A nanobody and its variants against an XRE family regulator

Our starting design is a nanobody that sits with all three CDR loops against helices and adjoining loops of its target, an XRE family transcriptional regulator from Actinomycetes.

Target: MPPSSPKPPVSAATGEFGHRVRTRRHELGLSQEKLAERSQLHWSYIGQVERGQTNLTLHNIVLVALALEIDPGQLVEGITSLG

Starting nanobody: QVQLQESGGGLVQAGGSLRLSCAASGRDSSVLTRGWYRQAPGKEREFVATILPFGKANYADSVKGRFTISRDNAKNTVYLQMNSLKPEDTAVYYCAAFSAVRLLLRGSLTEDDYYWGQGTQVTVSS

Structure prediction before any mutation:
């Protein structure tokens, strides 16, 4: 199998969202593995989210927000294409 | 694995106030939705209020404007401030906790999905 390449963020929006998730996770002192456990998502998916490498469904945005003890609106507020 | 302990119940005159507390312990209790339910003699347990981990609250119509639920995440404690109490508010009040994530994933919860306290009596005399 060919070696995998680093993936760029899907968009500026997913990049900014991912940055906010990582920041909030650090504020709570959680590892990516612990956030995954709380949200019932796989830890590798959490990594992809934080790097902006996946286009989250609304459902997954809410799961992550609940696990981060934060209003989903705070994670998405002001995100356009610019961040 | 999550344990809940209520306090603050008692006897109060109609029009008075009480504040109930519910301390939680156990793994990941801070991420749980917390709430209050009550059961009057001869009646089924009914919803009073819930509060999400980030503070968004929901209330039964019968208590809106009179009761306020709040949480102190540092103390892992939830409060129910009950003002303008009526004899109809007389009941055993139970605190509860459940996973909002689990509710979202499954669409609904069964009784076994809740953690319950032992209850505290509130009696409102006329």
């Amino acid at each position: 199998m060919p070696p995998s390449s680093p993936k760029p963020p899907v968009s500026a929006a997913t990049g900014e969202f991912g940055h906010r998730v990582r920041t909030r996770r650090h504020e709570l002192g959680l590892s990516q593995e612990k956030l995954a456990e709380r949200s019932q998502l796989h830890w590798s998916y959490i990594g992809q989210v934080e790097r902006g490498q996946t286009n989250l469904t609304l459902h997954n945005i809410v799961l992550v927000a609940l696990a981060l003890e934060i209003d989903p609106g705070q994670l998405v507020e002001g995100i356009t294409s610019l961040g | 694995q999550v344990q809940l302990q209520e306090s603050g119940g008692g006897l109060v005159q109609a029009g008075g106030s009480l504040r109930l507390s519910c301390a939680a312990s156990g793994r990941d209790s801070s991420v749980l939705t917390r709430g209050w339910y009550r059961q009057a003699p001869g009646k089924e347990r009914e919803f009073v209020a819930t509060i999400l981990p980030f503070g968004k609250a929901n209330y039964a119509d019968s208590v809106k404007g009179r009761f306020t639920i709040s949480r102190d995440n540092a103390k892992n404690t939830v409060y129910l401030q009950m003002n303008s109490l009526k004899p109809e508010d007389t009941a055993v009040y139970y605190c509860a906790a459940f996973s909002a994530v689990r509710l979202l994933l499954r669409g609904s919860l069964t009784e076994d999905d809740y953690y319950w306290g032992q209850g505290t009596q509130v009696t409102v005399s006329s």

Numbering is sequential along each chain, with no antibody scheme. Every structure here is computed, and every verdict on binding is a prediction from the modelled interface, not a measurement.

In CDR1, Arg27 forms a salt bridge with the target's Glu37, and Asp28 with its Lys34 and Arg38, though each also lies near a like charge. Ser30 hydrogen-bonds to target Glu69, and Val31 rests against target Arg38, Ala67 and Glu69. In CDR2, Pro53 meets that same glutamate, while Phe54 lies along target Glu69, Ile70 and Asp71. CDR3 sets Ala100, Val101, Leu104 and Leu105 on a largely hydrophobic patch around the target's Leu63 and Leu66.

Each step alters the nanobody and is compared with the parent sequence, the best design so far.

We begin with Arg27→Thr + Asp28→Leu, and computed binding goes down sharply. Neutral side chains cannot keep the salt bridges to target Lys34, Glu37 and Arg38, which may explain the loss. The variant has no reliable placement on the target, so its new contacts are unknown.

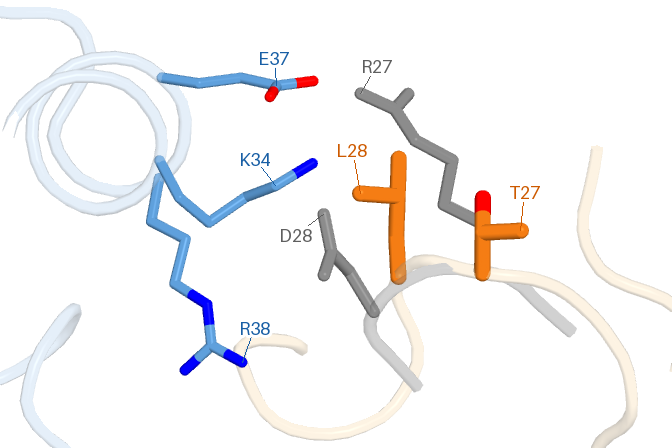
Arg27→Thr + Asp28→Leu, with old side chains gray, new ones orange, and target Lys34, Glu37 and Arg38 blue. Throughout, dashed lines are the polar contacts of just the one model drawn; the text goes by what most predictions agree on, which may be fewer bonds.

Val31→Arg + Phe54→Ile is predicted to bind far worse. No dependable pose emerges, but arginine would bring positive charge toward target Arg38, and isoleucine removes the ring lying along target Glu69 to Asp71. Either could be responsible.

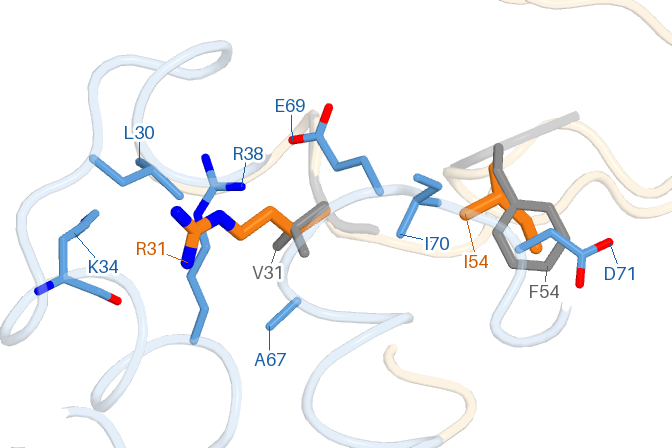
Val31→Arg + Phe54→Ile laid onto the parent's pose, near target Arg38, Glu69 and Ile70.

With Leu52→Ile + Val101→Trp, the modelled interaction gets much weaker. Leu52 only grazes target Leu66, whereas Val101 nestles among target Ser39, Gln40, Leu63 and Leu66. Crowding by tryptophan seems the likelier cause, though the new arrangement is uncertain.

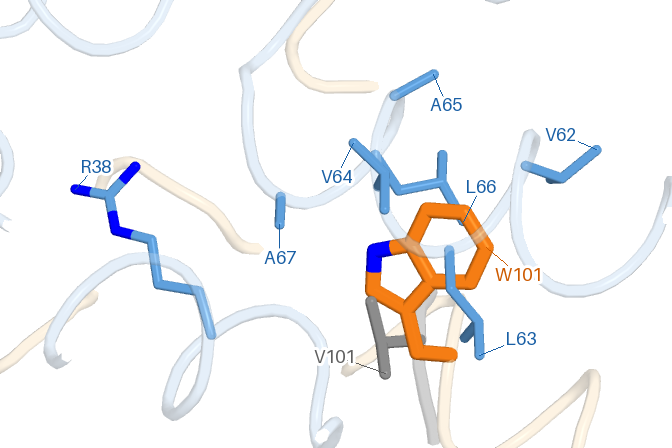
Val101→Trp laid onto the parent's pose, near target Leu63 and Leu66.

Val31→Ile + Val101→Leu brings a large predicted loss. The valines lie against the target around Ala67 and Leu63 respectively, and each grows by just one carbon. Yet the model cannot settle on a pose, suggesting that at least one site is a close fit.

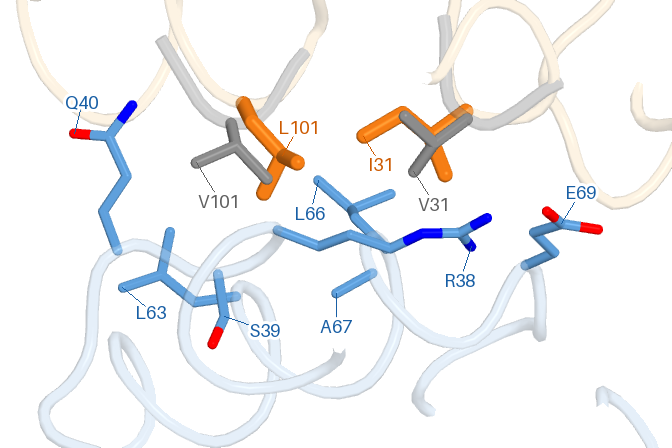
Val31→Ile + Val101→Leu with target Arg38, Gln40, Leu63 and Ala67.

Next comes Ser30→Thr + Leu105→Met, and predicted affinity increases. Threonine keeps the hydrogen bond to target Glu69, and methionine touches target Gln40 and Leu63 as leucine does. Elsewhere, the nanobody's Asp28 is no longer close to target Glu37, which may ease repulsion. We cannot divide the credit, and both substitutions enter the parent sequence.

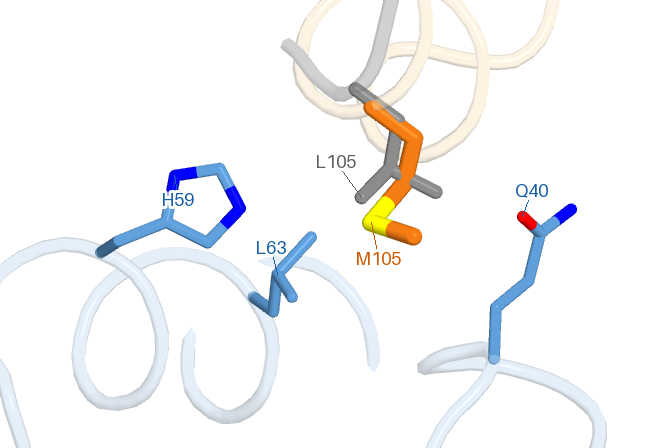
Leu105→Met with target Gln40, His59 and Leu63.

On this background, Arg27→Asn + Asp28→Thr makes the modelled interaction far weaker. Arg27 now has no stable partner, so suspicion falls on removing Asp28's salt bridges to target Lys34 and Arg38, although there is no trustworthy pose to check.

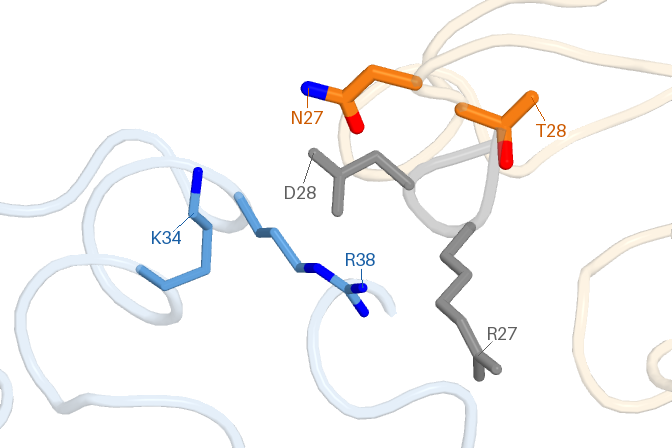
Arg27→Asn + Asp28→Thr with target Lys34 and Arg38.

After Thr33→Leu + Val101→Leu, predicted affinity decreases steeply. The placement is unresolved. Leucine may fit poorly in valine's niche by target Leu63 and Leu66, but replacing Thr33, which makes no lasting target contact, could also disturb the nanobody itself.

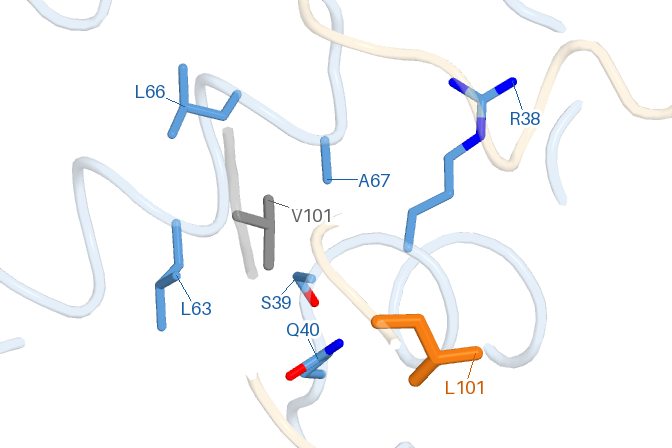
Val101→Leu laid onto the parent's pose, near target Gln40, Leu63 and Leu66.

Phe54→Ala + Leu104→Val sends computed binding far down. In the parent sequence, Phe54 covers target Glu69 through Pro72, and Leu104 reaches target His59, Val62 and Leu63. Shortening both presumably gives up packing, and no convincing complex results.

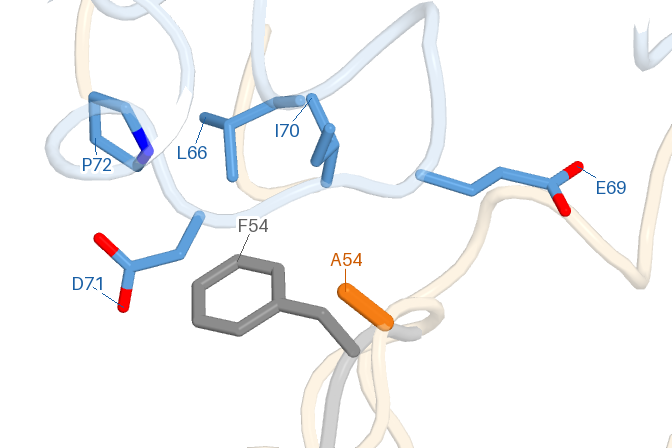
Phe54→Ala with target Glu69, Ile70, Asp71 and Pro72.

For Val31→Asp + Ala100→Trp, the predicted loss is large. Without a firm pose we can only infer why: aspartate would put an acid where valine touches target Glu69, and tryptophan needs much more room than alanine occupies against target Leu66.

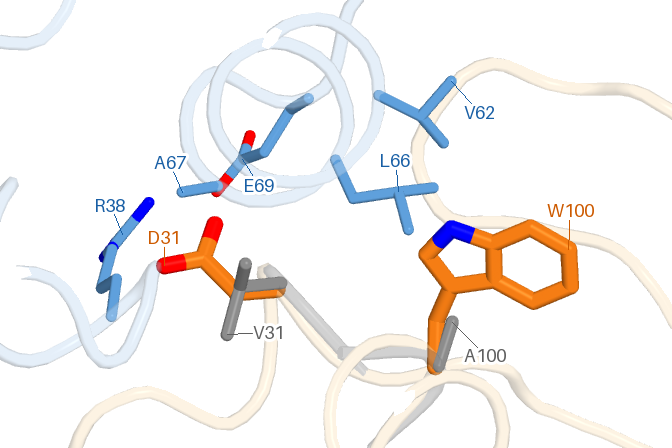
Val31→Asp + Ala100→Trp laid onto the parent's pose, near target Leu66 and Glu69.

Thr30→Ser + Val101→Arg is predicted to bind much worse. Serine already bonds to target Glu69 in the starting design, so the likelier trouble is a long, charged arginine in valine's place against target Leu63 and Leu66. Its actual contacts remain undetermined.

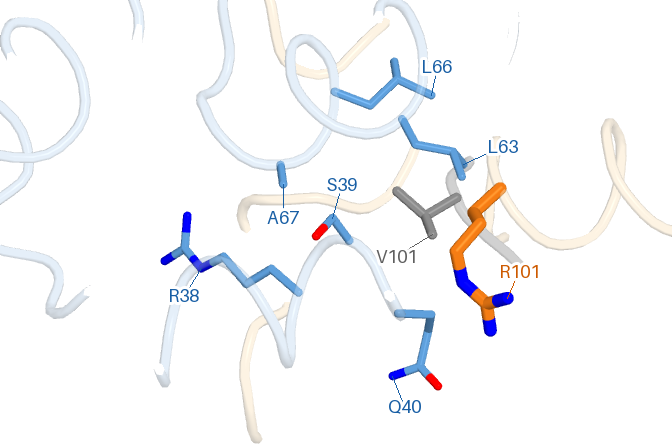
Val101→Arg with target Ser39, Gln40, Leu63 and Leu66.

With Phe54→Trp + Thr110→Asn, the modelled interaction gets stronger. The larger ring system keeps the contacts from target Glu69 through Pro72 and also reaches target Leu66, while the nanobody's Val31 gains a backbone hydrogen bond to Glu69. Position 110 has no persistent target contact before or after, so tryptophan is the plausible contributor, though it is not tested alone. Both substitutions carry forward.

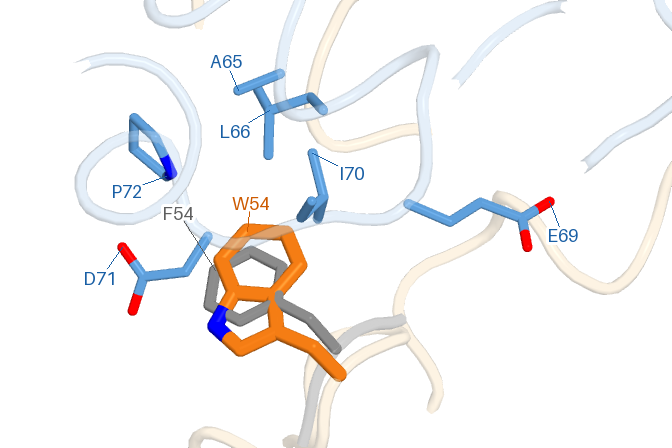
Phe54→Trp with target Leu66, Glu69, Ile70 and Pro72.

Now take Thr30→Arg alone: computed binding drops a long way. An arginine near target Glu69 sounds attractive, but the variant cannot be placed reliably. The site appears to prefer a short hydroxyl-bearing side chain, and target Arg38 may repel the added charge.

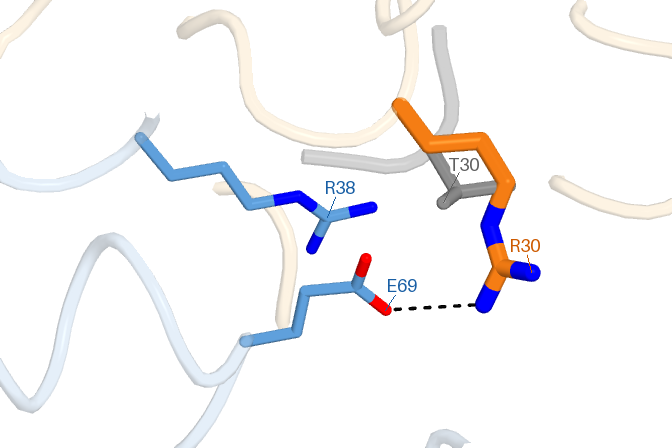
Thr30→Arg with target Arg38 and Glu69.

Met105→Ile gives a predicted gain and joins the parent sequence. Both side chains touch target Gln40 and Leu63, so the contacts do not explain the difference. Perhaps the stiffer, branched isoleucine loses less freedom as it settles there.

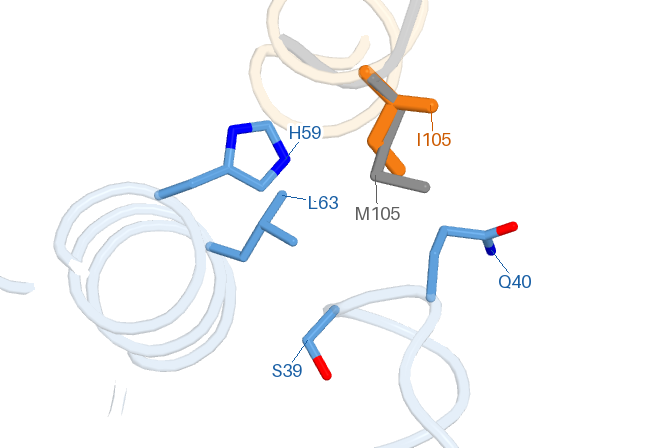
Met105→Ile with target Gln40, His59 and Leu63.

With Asp28→Trp + Val31→Ile, predicted affinity decreases greatly. The pose becomes uncertain. Tryptophan cannot replace aspartate's charge pairing with target Lys34 and Arg38, and isoleucine may upset the packing and backbone hydrogen bond that valine makes at target Glu69.

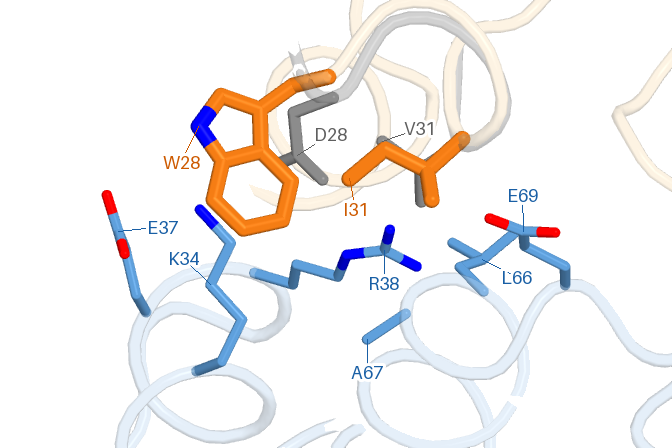
Asp28→Trp + Val31→Ile laid onto the parent's pose, near target Lys34, Arg38 and Glu69.

Thr30→Tyr + Trp54→Tyr produces a large predicted loss, with no clear binding geometry. At position 30, tyrosine's hydroxyl may extend too far to reproduce threonine's bond to target Glu69. At 54, it offers less surface than tryptophan to target Leu66 and the adjoining loop.

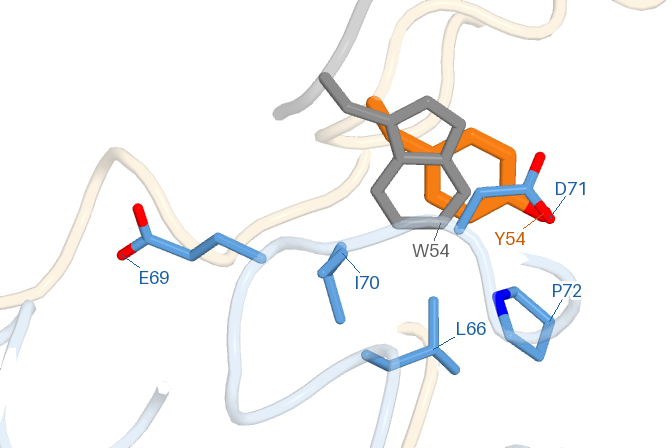
Trp54→Tyr with target Leu66, Glu69 and Pro72.

Under Arg27→Tyr + Trp54→Arg, the modelled interaction becomes far weaker. Arg27 has no regular contact to lose, which points to the removal of tryptophan's broad face from target Leu66 and Glu69 through Pro72. The nearby acids apparently do not compensate, and no pose is well supported.

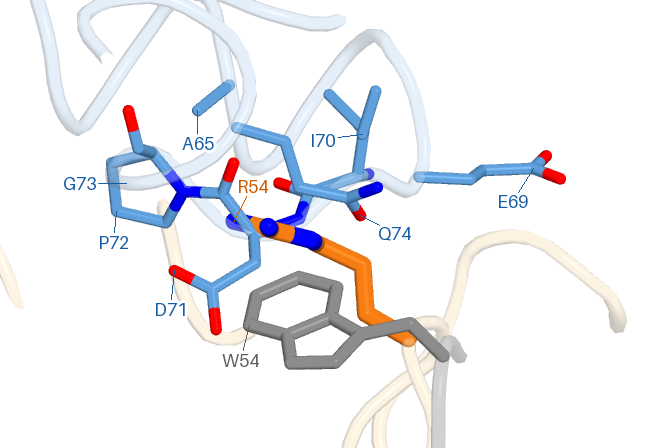
Trp54→Arg laid onto the parent's pose, near target Glu69, Ile70 and Asp71.

Trp54→Tyr + Leu104→Tyr is predicted to bind far worse, and here we can inspect the new contacts. Tyr54 loses target Glu69, while Tyr104 keeps target Val62 but trades His59 and Leu63 for Leu66. The nanobody's Val31 also loses its packing and backbone hydrogen bond to Glu69, suggesting that the disturbance spreads to CDR1.

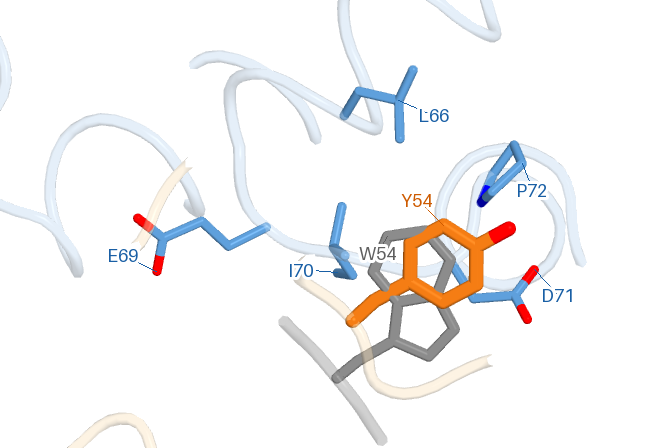
Trp54→Tyr with target Leu66, Glu69, Ile70 and Asp71.

With Leu104→Arg by itself, computed binding goes down heavily. Leucine lies against target His59, Val62 and Leu63, whereas the arginine variant finds no secure position. This mostly nonpolar surface probably cannot repay the cost of stripping water from a charge.

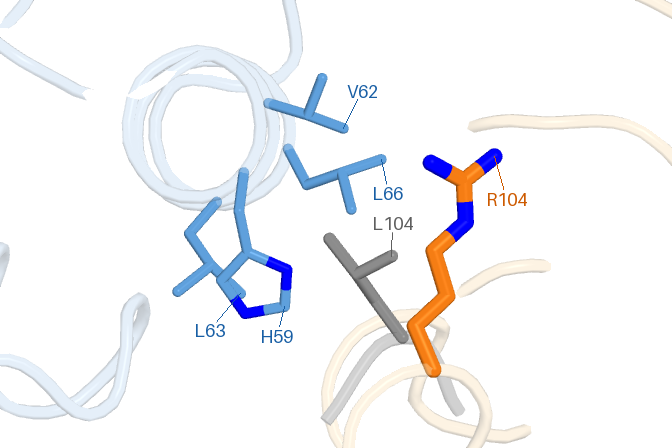
Leu104→Arg laid onto the parent's pose, near target His59, Val62 and Leu63.

For Arg27→Ser + Val101→Trp, predicted affinity falls sharply. Arg27 holds no steady contact, so although the pose is in doubt, the natural reading is again that tryptophan overfills valine's site among target Ser39, Gln40, Leu63 and Leu66.

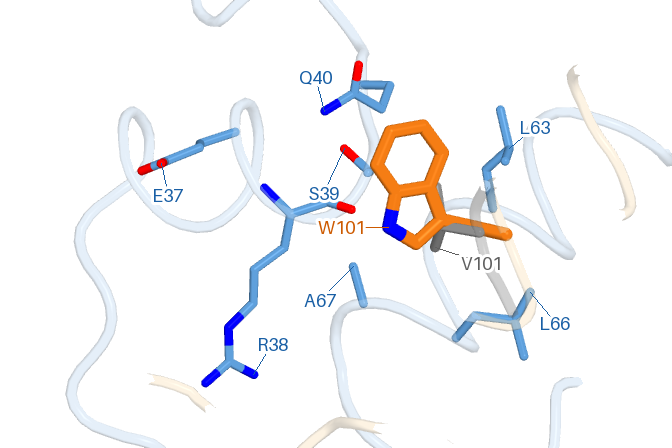
Val101→Trp laid onto the parent's pose, near target Ser39, Gln40, Leu63 and Leu66.

The top-ranked design of the series carries Ser30→Thr + Phe54→Trp + Leu105→Ile + Thr110→Asn. It is predicted to bind far better than the start, and its interface is modelled with moderate confidence.

Its sequence: QVQLQESGGGLVQAGGSLRLSCAASGRDSTVLTRGWYRQAPGKEREFVATILPWGKANYADSVKGRFTISRDNAKNTVYLQMNSLKPEDTAVYYCAAFSAVRLLIRGSLNEDDYYWGQGTQVTVSS

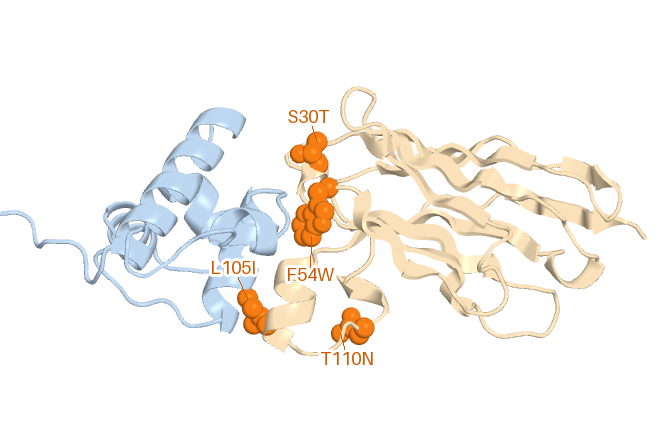
The whole final complex, with the target pale blue, the nanobody pale orange, and side chains that differ from the start as orange spheres.

So what does this target want from a binder? In CDR1, the predictions favor an aspartate at 28 facing target Lys34 and Arg38, a small hydroxyl-bearing residue at 30 for target Glu69, and a compact valine at 31. In CDR2, they favor a broad aromatic at 54, with tryptophan spanning target Leu66 and the loop from Glu69 to Pro72. In CDR3, they favor closely sized aliphatic side chains around target Leu63 and Leu66: alanine at 100, valine at 101, leucine at 104 and isoleucine at 105.

The clearest things to avoid are arginine at 30 or 104, each a large predicted loss on its own. Paired substitutions argue, less directly, against removing the acid at 28, shrinking the ring at 54, or adding bulk or charge at 31 and 101.